Designing a miniprotein binder for a Chloroflexota response regulatory domain-containing protein

The target, a response regulatory domain-containing protein from Chloroflexota, has this sequence: MNALLTPQELAEMLQLNPATVTRKAKKGEIPAIKIGKQFRFDRDQIDKWLLQQTVGRPACILVIDDEPVVGQLFRDILDKNGCRVTTALRSPEALELVTRQRFDLIFLDLVMPGIDGSELFRHIRKIDKQVPIAIITGYPNSELLAKVKEQGPFIIMIKPITYDDILQAVNTFSRQPNSR

The starting binder has this sequence: MKKPRQEQLYQVVLPDPSPPVSDRDLRFYRLALAANFASLRRAARNPEAMRLLGRRYGVETDDPAEILAELRRRVEEKQRAFDEYVRLVEERQ

The two are predicted to dock like this:
């Protein structure tokens, strides 16, 4: 059974009122499925559509994870959908990238061989105190929280990370129009 | 047949309100919390989706109503902590 959104549910997601969502769907401005006189919305289509609605420059996303397949997953989902994805497999590479440019959202896997991910987080925060960081972990109750708590804004996302998780996070956090 | 979409509940961790917390930081947390309530609302429409969410976040019952009650309590607790955090930040300006 497909998970279709009602106008009310989509309106909550977009921070619009339901009448606006219905009006835009009727005009073809939002991808919609018409069932009788009512509109329904496929969540996957909406998430992809939202990525393409950004005015101005593409959202710049940094993914810090030692597994190349993770970076490739993010690129497969996000590149050419209103985002520009840069990946780093190692701590020094990540710090160099954050020093050279600003990112709209950073995904950081703290469990990487040979490094203390909490120290990497701390160093990134010395360079950019405001960038949203999504920390990816399988252990949400770890002592990790105690180590990173004072380093500015972040959220935690629980492994395993899915296609839907990536789209939702980018749509939620990287669509701030004045992010630089 | 497509399974219910797996929802994500962001764990929001609020740092010490000193040094100054920017409006952008507050917006970031507000967006995460709003997304969590929306995720619960979506999962609540489908018992299988709620069970999936409960398993993802370590709720030990398989009863959708009990799962929703527990996850809502967690999300509401974090919202209250954020509301107090905002009050503290505004007092320090």
């Amino acid at each position: 059974m497909n998970a279709l959104l009602t106008p009310q549910e989509l309106a909550e997601m977009l921070q619009l009122n339901p009448a606006t969502v219905t009006r835009k769907a009727k005009k073809g401005e939002i991808p919609a499925i018409k069932i009788g006189k009512q509109f329904r919305f496929d969540r996957d289509q909406i998430d992809k559509w939202l990525l393409q609605q950004t005015v101005g420059r593409p959202a710049c996303i940094l993914v810090i994870d030692d597994e190349p397949v993770v970076g490739q997953l993010f690129r497969d989902i996000l590149d050419k959908n209103g985002c520009r994805v840069t990946t780093a497999l190692r701590s020094p590479e990540a710090l160099e990238l954050v020093t050279r440019q600003r990112f709209d959202l950073i995904f950081l896997d703290l469990v990487m061989p040979g490094i203390d991910g909490s120290e990497l987080f701390r160093h990134i925060r010395k360079i950019d105190k405001q960038v949203p960081i999504a920390i990816i972990t399988g252990y949400p109750n770890s002592e990790l929280l105690a180590k990173v708590k004072e380093q500015g804004p972040f959220i935690i996302m629980i492994k395993p990370i899915t296609y839907d998780d990536i789209l939702q996070a980018v749509n939620t956090f990287s669509r701030q129009p004045n992010s630089r | 047949m497509k399974k219910p979409r797996q929802e994500q509940l962001y764990q929001v961790v609020l740092p010490d309100p000193s040094p100054p917390v920017s409006d952008r930081d507050l917006r970031f947390y507000r967006l995460a919390l709003a997304a969590n309530f929306a995720s619960l609302r979506r999962a609540a429409r489908n018992p299988e989706a709620m069970r999936l969410l409960g398993r993802r976040y370590g709720v030990e019952t398989d009863d959708p109503a009990e799962i929703l009650a527990e996850l809502r309590r967690r999300v509401e607790e974090k919202q209250r902590a954020f509301d107090e955090y905002v009050r503290l930040v505004e007092e320090r300006q």

All structures and binding effects here are computed estimates that experiments would need to confirm.

Q: What is the expected binding outcome of giving the starting binder glutamate in place of Asp16 and aspartate in place of Phe28?

A: Probably greatly diminished binding, and the mutant cannot be placed reliably on the target. Binder Phe28, in the first helix, lies against target Pro132, Pro153, Phe154, Ile155 and Phe173, a nonpolar patch likely to suit a charged aspartate poorly. The loop change at 16 keeps a negative charge near target Glu150 and may also contribute. The starting binder remains the working design.

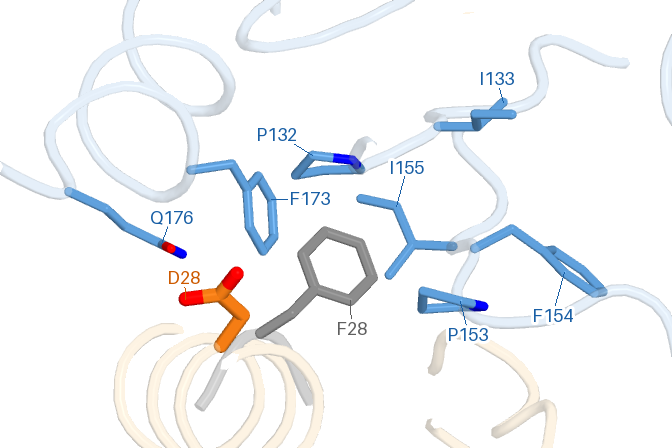
Aspartate (orange) in place of binder Phe28 (gray), laid onto the earlier pose, with target residues including Pro132, Ile155 and Phe173 in blue. Here and below, any dashes link polar atoms that lie close in one sampled model; the text goes by what most predictions agree on, which may be fewer bonds.

Q: If we introduce methionine in place of Val12 and tryptophan in place of Tyr29, should we expect the binder to improve?

A: No, expect a steep decline, with no dependable binding geometry. Binder Val12, on the strand, only grazes target Ile155, while helical Tyr29 rests on target Pro153. Both replacements are larger, so crowding is one possible cause. Neither is kept.

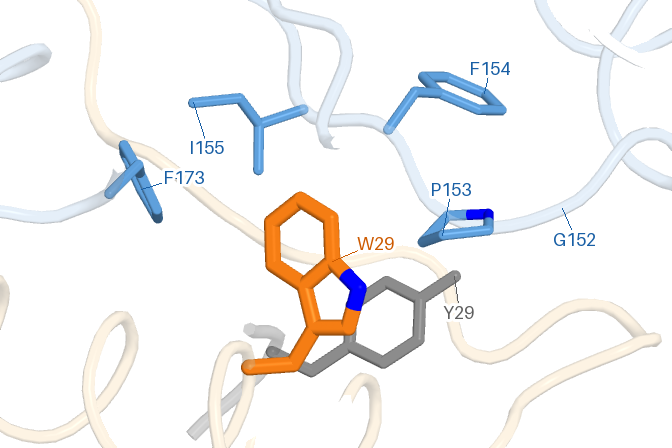
Tryptophan in place of binder Tyr29, laid onto the earlier pose beside target Pro153, Phe154 and Ile155.

Q: Claim: the mutant with phenylalanine in place of Arg27 and proline in place of Ala38 binds better than the working design. Agree or disagree?

A: Disagree; it is predicted to bind worse, and its position is uncertain. Neither original residue touches the target consistently, so lost contacts do not explain this. Both sit in the binder's first helix, which proline could distort by removing a backbone hydrogen bond. Both changes are dropped.

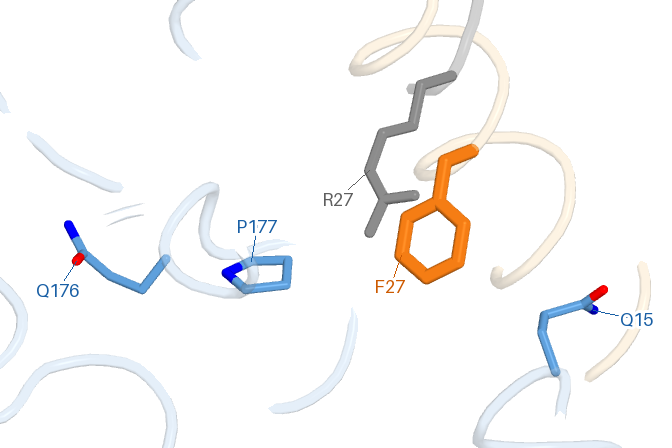
Phenylalanine in place of binder Arg27, with target Gln15, Gln176 and Pro177.

Q: What is the expected outcome of lysine in place of Glu7 and tyrosine in place of Arg42?

A: Probably much weaker binding, with no reliable fit. Binder Glu7, in the opening loop, brushes target Arg43 and Gln168, and helical Arg42 sits near that same Arg43. The mutant removes one like-charge pairing but may create another through Lys7. These marginal contacts leave the size of the loss unexplained, and the working design stands.

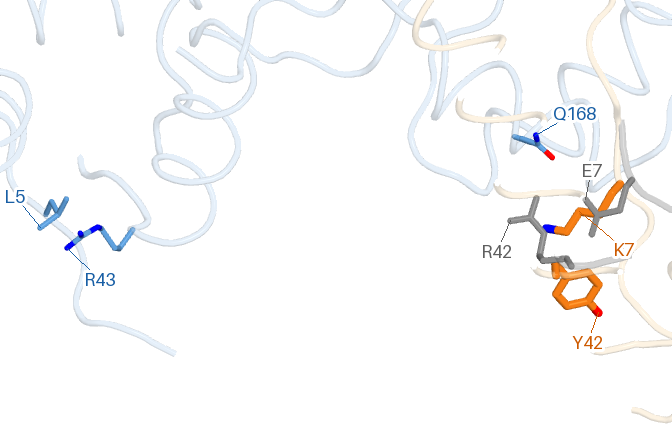
Tyrosine in place of binder Arg42 and lysine in place of Glu7, with target Leu5, Arg43 and Gln168.

Q: If we introduce lysine in place of Arg5, glutamine in place of Asp25 and leucine in place of Tyr29, should we expect improvement?

A: Yes, a large improvement is expected, and this mutant becomes the working design. In the opening loop, binder Arg5 forms salt bridges with target Asp44, Asp47 and Asp164 but also presses against the like-charged Arg43. Lys5 keeps the Asp44 bridge and touches Asp164 without that close approach.

In the binder's helix, Gln25 retains the contact Asp25 makes with target Pro153, reaches Gln130 and hydrogen bonds to the Lys129 backbone, something a longer side chain with an amide donor is suited to do. Leu29 preserves the Pro153 contact. Binder Val13 also gains a backbone hydrogen bond with target Phe154. The credit cannot be divided among the three changes here.

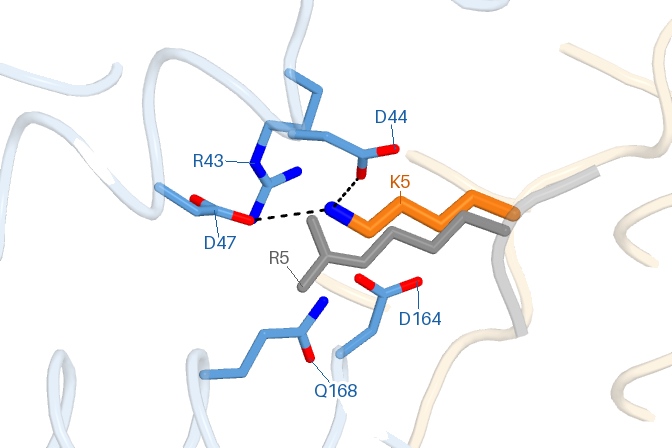
Lysine in place of binder Arg5, with target Arg43, Asp44, Asp47 and Asp164.

Q: Claim: isoleucine in place of Tyr10, valine in place of Gln11 and leucine in place of Ala32 make a better binder. Agree or disagree?

A: Disagree; predicted binding is far worse, and no trustworthy complex emerges. Binder Tyr10, just before the strand, lies against target Ile155, Met157, Ala169 and Phe173 and hydrogen bonds to the Ala169 backbone. Isoleucine has neither its reach nor its hydroxyl. Binder Gln11 pairs backbones with target Ile156, which valine could in principle still do, while leucine may crowd target Phe173 where helical Ala32 fits. None is kept.

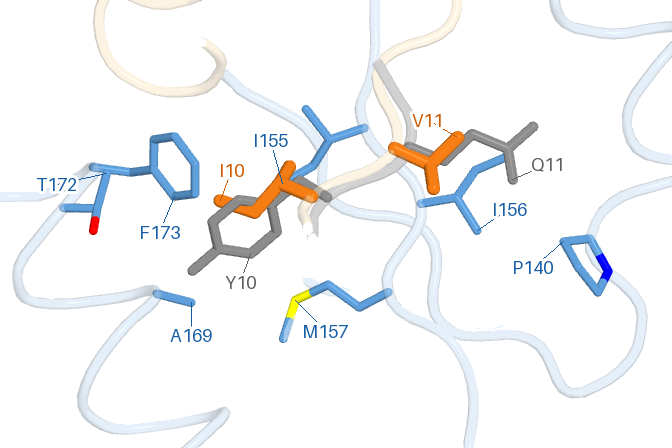
Isoleucine in place of binder Tyr10 and valine in place of Gln11, laid onto the earlier pose near target Ile155, Ile156, Met157 and Phe173.

Q: What is the expected outcome of proline in place of Gln6 and histidine in place of Gln25?

A: Probably diminished binding. Binder Pro6 meets target Asp164, whereas Gln6 only skims Thr162. His25 touches target Phe154 but gives up glutamine's hydrogen bond to Lys129 and its contacts with Gln130 and Pro153. Binder Pro15 also loses target Gly152 and Pro153. The contacts gained apparently fail to compensate, so both glutamines stay.

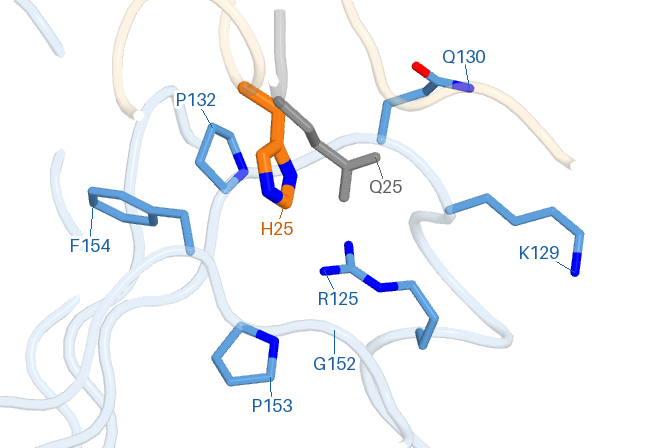
Histidine in place of binder Gln25, with target Lys129, Gln130, Pro153 and Phe154.

Q: If we introduce arginine in place of Lys5, proline in place of Gln11 and aspartate in place of Gln25, should we expect improvement?

A: No, expect a severe decline and no settled placement. Two changes restore starting residues, and Asp25 cannot donate the hydrogen bond to target Lys129. Proline lacks a backbone NH, so it probably disrupts the pairing of binder residue 11 with target Ile156. The mutant is set aside.

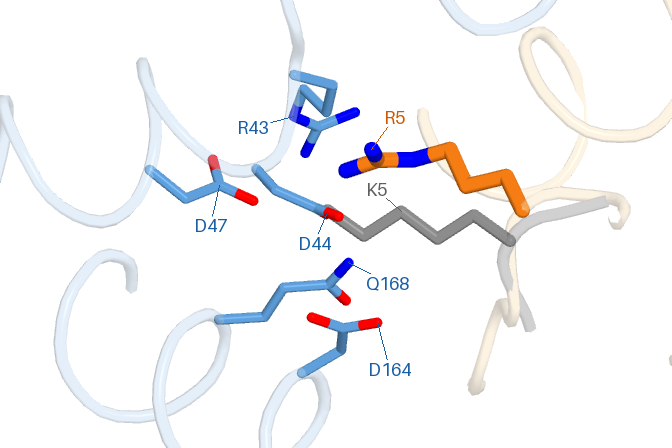
Arginine in place of binder Lys5, laid onto the earlier pose near target Arg43, Asp44, Asp47 and Asp164.

Q: Claim: valine in place of Tyr10 and asparagine in place of Arg56 make a better binder. Agree or disagree?

A: Disagree; it is computed to bind far worse, with no reliable orientation. Valine, like isoleucine, is probably too short to replace tyrosine against target Ile155, Met157 and Phe173. Binder Arg56, on the second helix, forms a salt bridge with target Asp165 and hydrogen bonds to the Ile158 and Pro160 backbones, an unlikely feat for short, neutral asparagine. Either loss could be responsible, and neither change is kept.

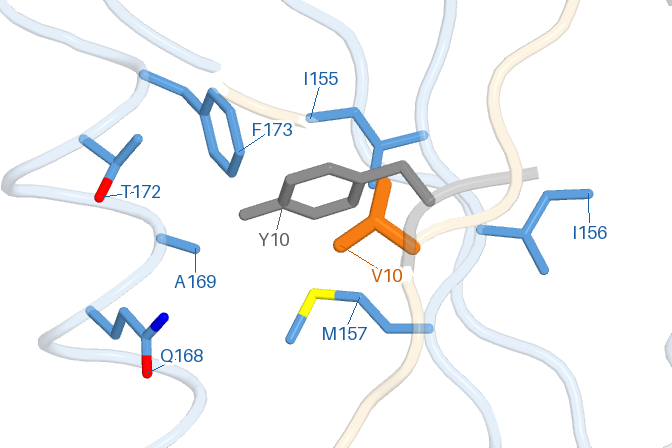
Valine in place of binder Tyr10, with target Ile155, Met157, Ala169 and Phe173.

Q: What is the expected outcome of lysine in place of Leu31 and glutamine in place of Lys78?

A: Probably improved binding, and both changes enter the working design. Binder Leu31, in the first helix, touches target Phe173. Lys31 keeps that contact, adds Thr172 and hydrogen bonds to the Arg175 backbone. A hydrocarbon stem with a polar tip seems to suit this edge of the nonpolar patch. Position 78, in the third helix, has no lasting target contact either way, though an indirect effect is possible.

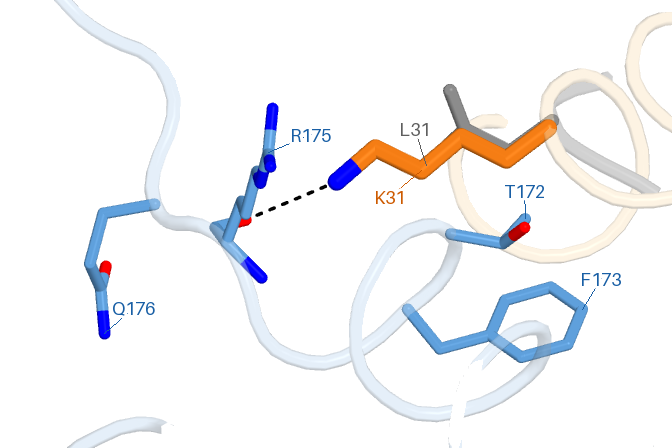
Lysine in place of binder Leu31, with target Thr172, Phe173 and Arg175.

Q: If we introduce lysine in place of Leu14, arginine in place of Lys31 and glycine in place of Ala35, should we expect improvement?

A: No, expect a large decline, with the binder's position unresolved. Binder Leu14 lies just within reach of target Lys149, so lysine could bring repulsion. Arginine's broader tip may not reproduce the fit of Lys31, and glycine may loosen the binder's helix beside target Thr172. The causes cannot be separated, and all three changes are discarded.

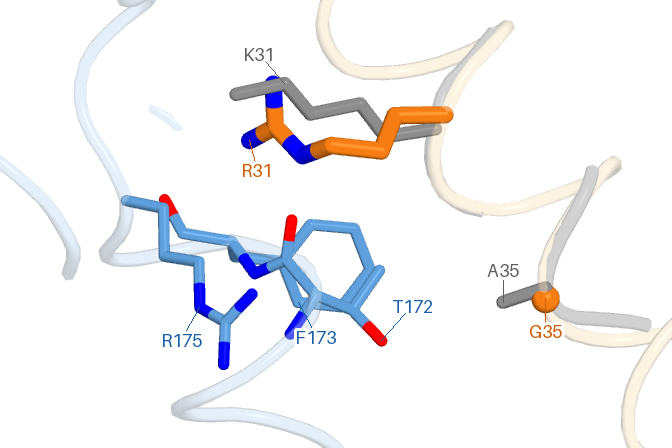
Arginine in place of binder Lys31 and glycine in place of Ala35, laid onto the earlier pose near target Thr172, Phe173 and Arg175.

Q: Claim: aspartate in place of Glu7, histidine in place of Val13 and leucine in place of Val21 make a better binder. Agree or disagree?

A: Disagree; it is predicted to bind worse and is not kept. Binder His13 retains valine's contacts with target Lys149 and Phe154 and adds a hydrogen bond to the Lys149 backbone, but loses Ile156. Valine may suit this spot better, being nonpolar and at home in strands. The two loop changes leave their contacts as they were.

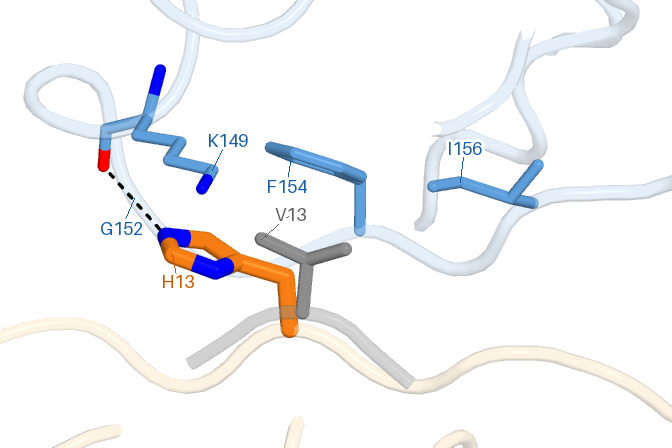
Histidine in place of binder Val13, with target Lys149, Phe154 and Ile156.

Q: What is the expected outcome of arginine in place of Lys5 and tyrosine in place of Leu29?

A: Probably diminished binding, despite added contacts. Binder Arg5 regains three salt bridges along with its closeness to target Arg43. Tyr29 adds contact with target Ile155 and a hydrogen bond to the Phe154 backbone, while binder Arg24 loses its bond to the target Phe103 backbone. Lys5 and Leu29 stay; at least one apparently helps independently of Gln25.

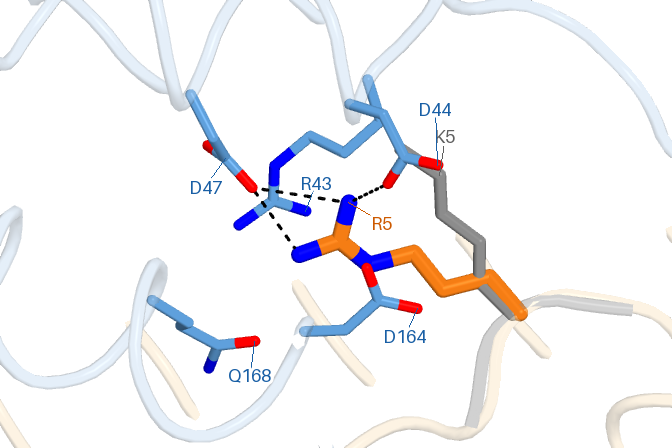
Arginine in place of binder Lys5, with the earlier binder laid onto the new pose near target Arg43, Asp44, Asp47 and Asp164.

Q: If we introduce leucine in place of Gln6 and serine in place of Phe28, should we expect improvement?

A: No, expect a decline. Binder Phe28 spans target Pro132, Ile133, Ile155 and Phe173, but little Ser28 reaches only Pro132, and binder Lys31 loses Phe173 too. Position 6 is peripheral with either residue, so the uncovered nonpolar patch is the likelier cause. The working design is unchanged.

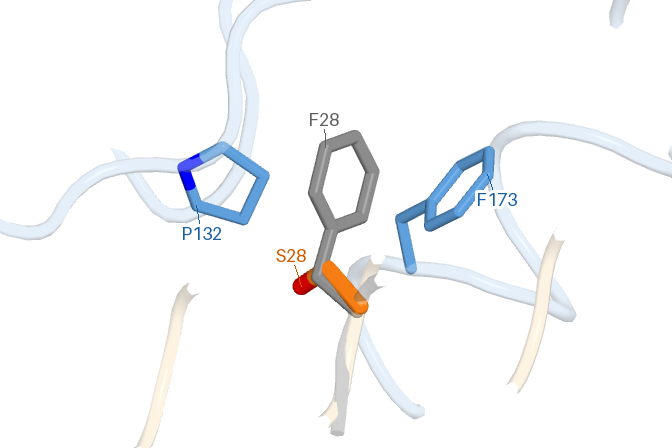
Serine in place of binder Phe28, with the earlier binder laid onto the new pose beside target Pro132 and Phe173.

Q: Claim: leucine in place of Glu7 and valine in place of Pro19 make a better binder. Agree or disagree?

A: Agree, it is predicted to bind better and becomes the working design. Binder Leu7 only brushes target Asp165 and Gln168, as glutamate does, but removes a negative charge near Asp165. Val19, also in a loop, comes just within reach of target Glu150 and Gly152, and binder Ala35 settles against target Thr172. Such small shifts explain the gain only partly.

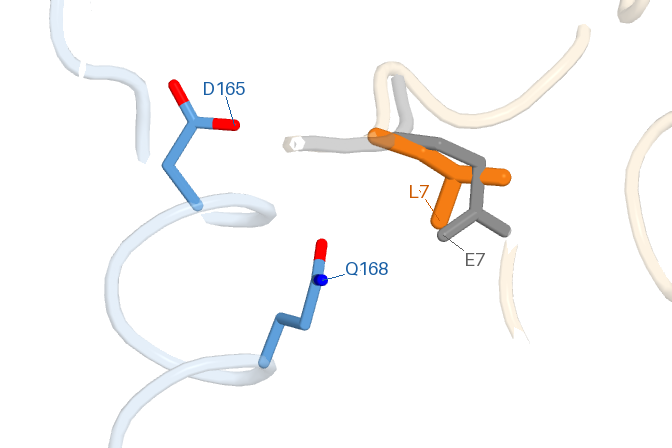
Leucine in place of binder Glu7, with target Asp165 and Gln168.

Q: What is the expected outcome of arginine in place of Leu7 and tryptophan in place of Phe28?

A: Probably greatly diminished binding, so neither is kept. Binder Arg7 hydrogen bonds to target Gln168, but neighboring Gln8 loses its own bond there. Trp28 bonds to the target Gln130 backbone and reaches Pro153 and Phe154, yet loses Leu105 and Ile133, suggesting that the larger ring sits less deeply. Binder Arg24 and Lys31 also lose target Phe103 and Phe173, respectively.

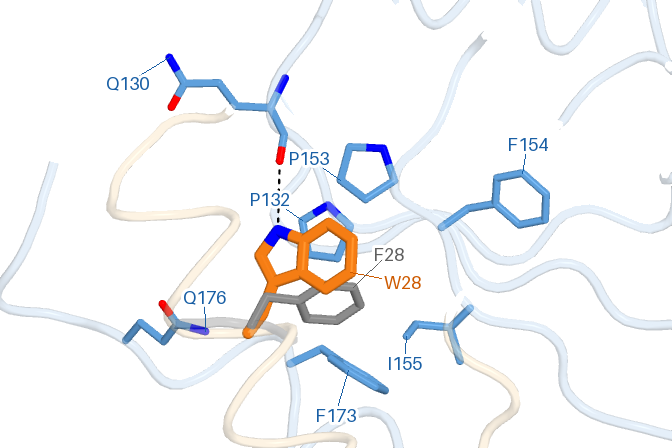
Tryptophan in place of binder Phe28, with the earlier binder laid onto the new pose among target Gln130, Pro132, Ile155 and Phe173.

Q: If we introduce leucine in place of Ser22 and phenylalanine in place of Leu29, should we expect improvement?

A: No, expect a steep decline. Binder Leu22, in a loop, touches target Gln130 as serine does. Phe29 adds target Ile155 to its Pro153 contact, but binder Gln8, Tyr10 and Arg24 lose hydrogen bonds to target Gln168, Ala169 and Phe103, respectively. A ring at 29 may nudge the binder out of position, consistent with the tyrosine and tryptophan mutants. Both changes are dropped.

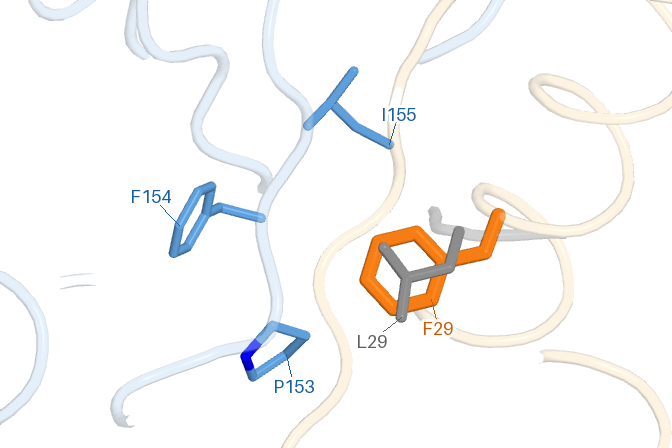
Phenylalanine in place of binder Leu29, with target Pro153, Phe154 and Ile155.

The best design overall carries Lys5, Leu7, Val19, Gln25, Leu29, Lys31 and Gln78. It has a confidently modelled interface and is predicted to bind far better than the starting binder. Its sequence is: MKKPKQLQLYQVVLPDPSVPVSDRQLRFLRKALAANFASLRRAARNPEAMRLLGRRYGVETDDPAEILAELRRRVEEQQRAFDEYVRLVEERQ

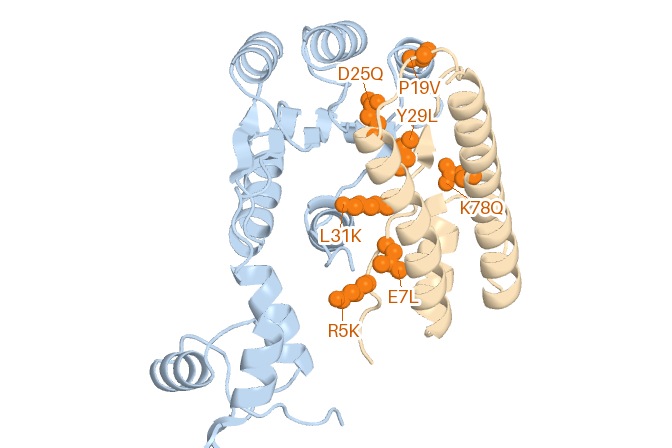
The final complex, with the target pale blue, the binder pale orange and the side chains that differ from the start as orange spheres.

The predictions favor a binder that covers the target's nonpolar surface around Pro132, Ile155, Met157 and Phe173 with Phe28 and Tyr10, and pairs its strand with target Phe154 and Ile156 through Val13 and Gln11. Around this core, they favor medium-sized, nonpolar Leu29 against target Pro153, small Ala32 and Ala35 beside target Phe173 and Thr172, and Lys31 along the same edge. Polar support comes from binder Gln25 and Arg24, which bond to the target backbone, and Arg56, which pairs with target Asp165. In the opening loop, lysine at 5 and uncharged leucine at 7 are preferred.

Although every change was tested alongside others, the predictions argue against small, charged or oversized residues at binder position 28, short branched ones at 10, aromatic rings at 29, and proline in the pairing strand or mid-helix. They also disfavor adding contacts at one position at the expense of hydrogen bonds elsewhere in the interface.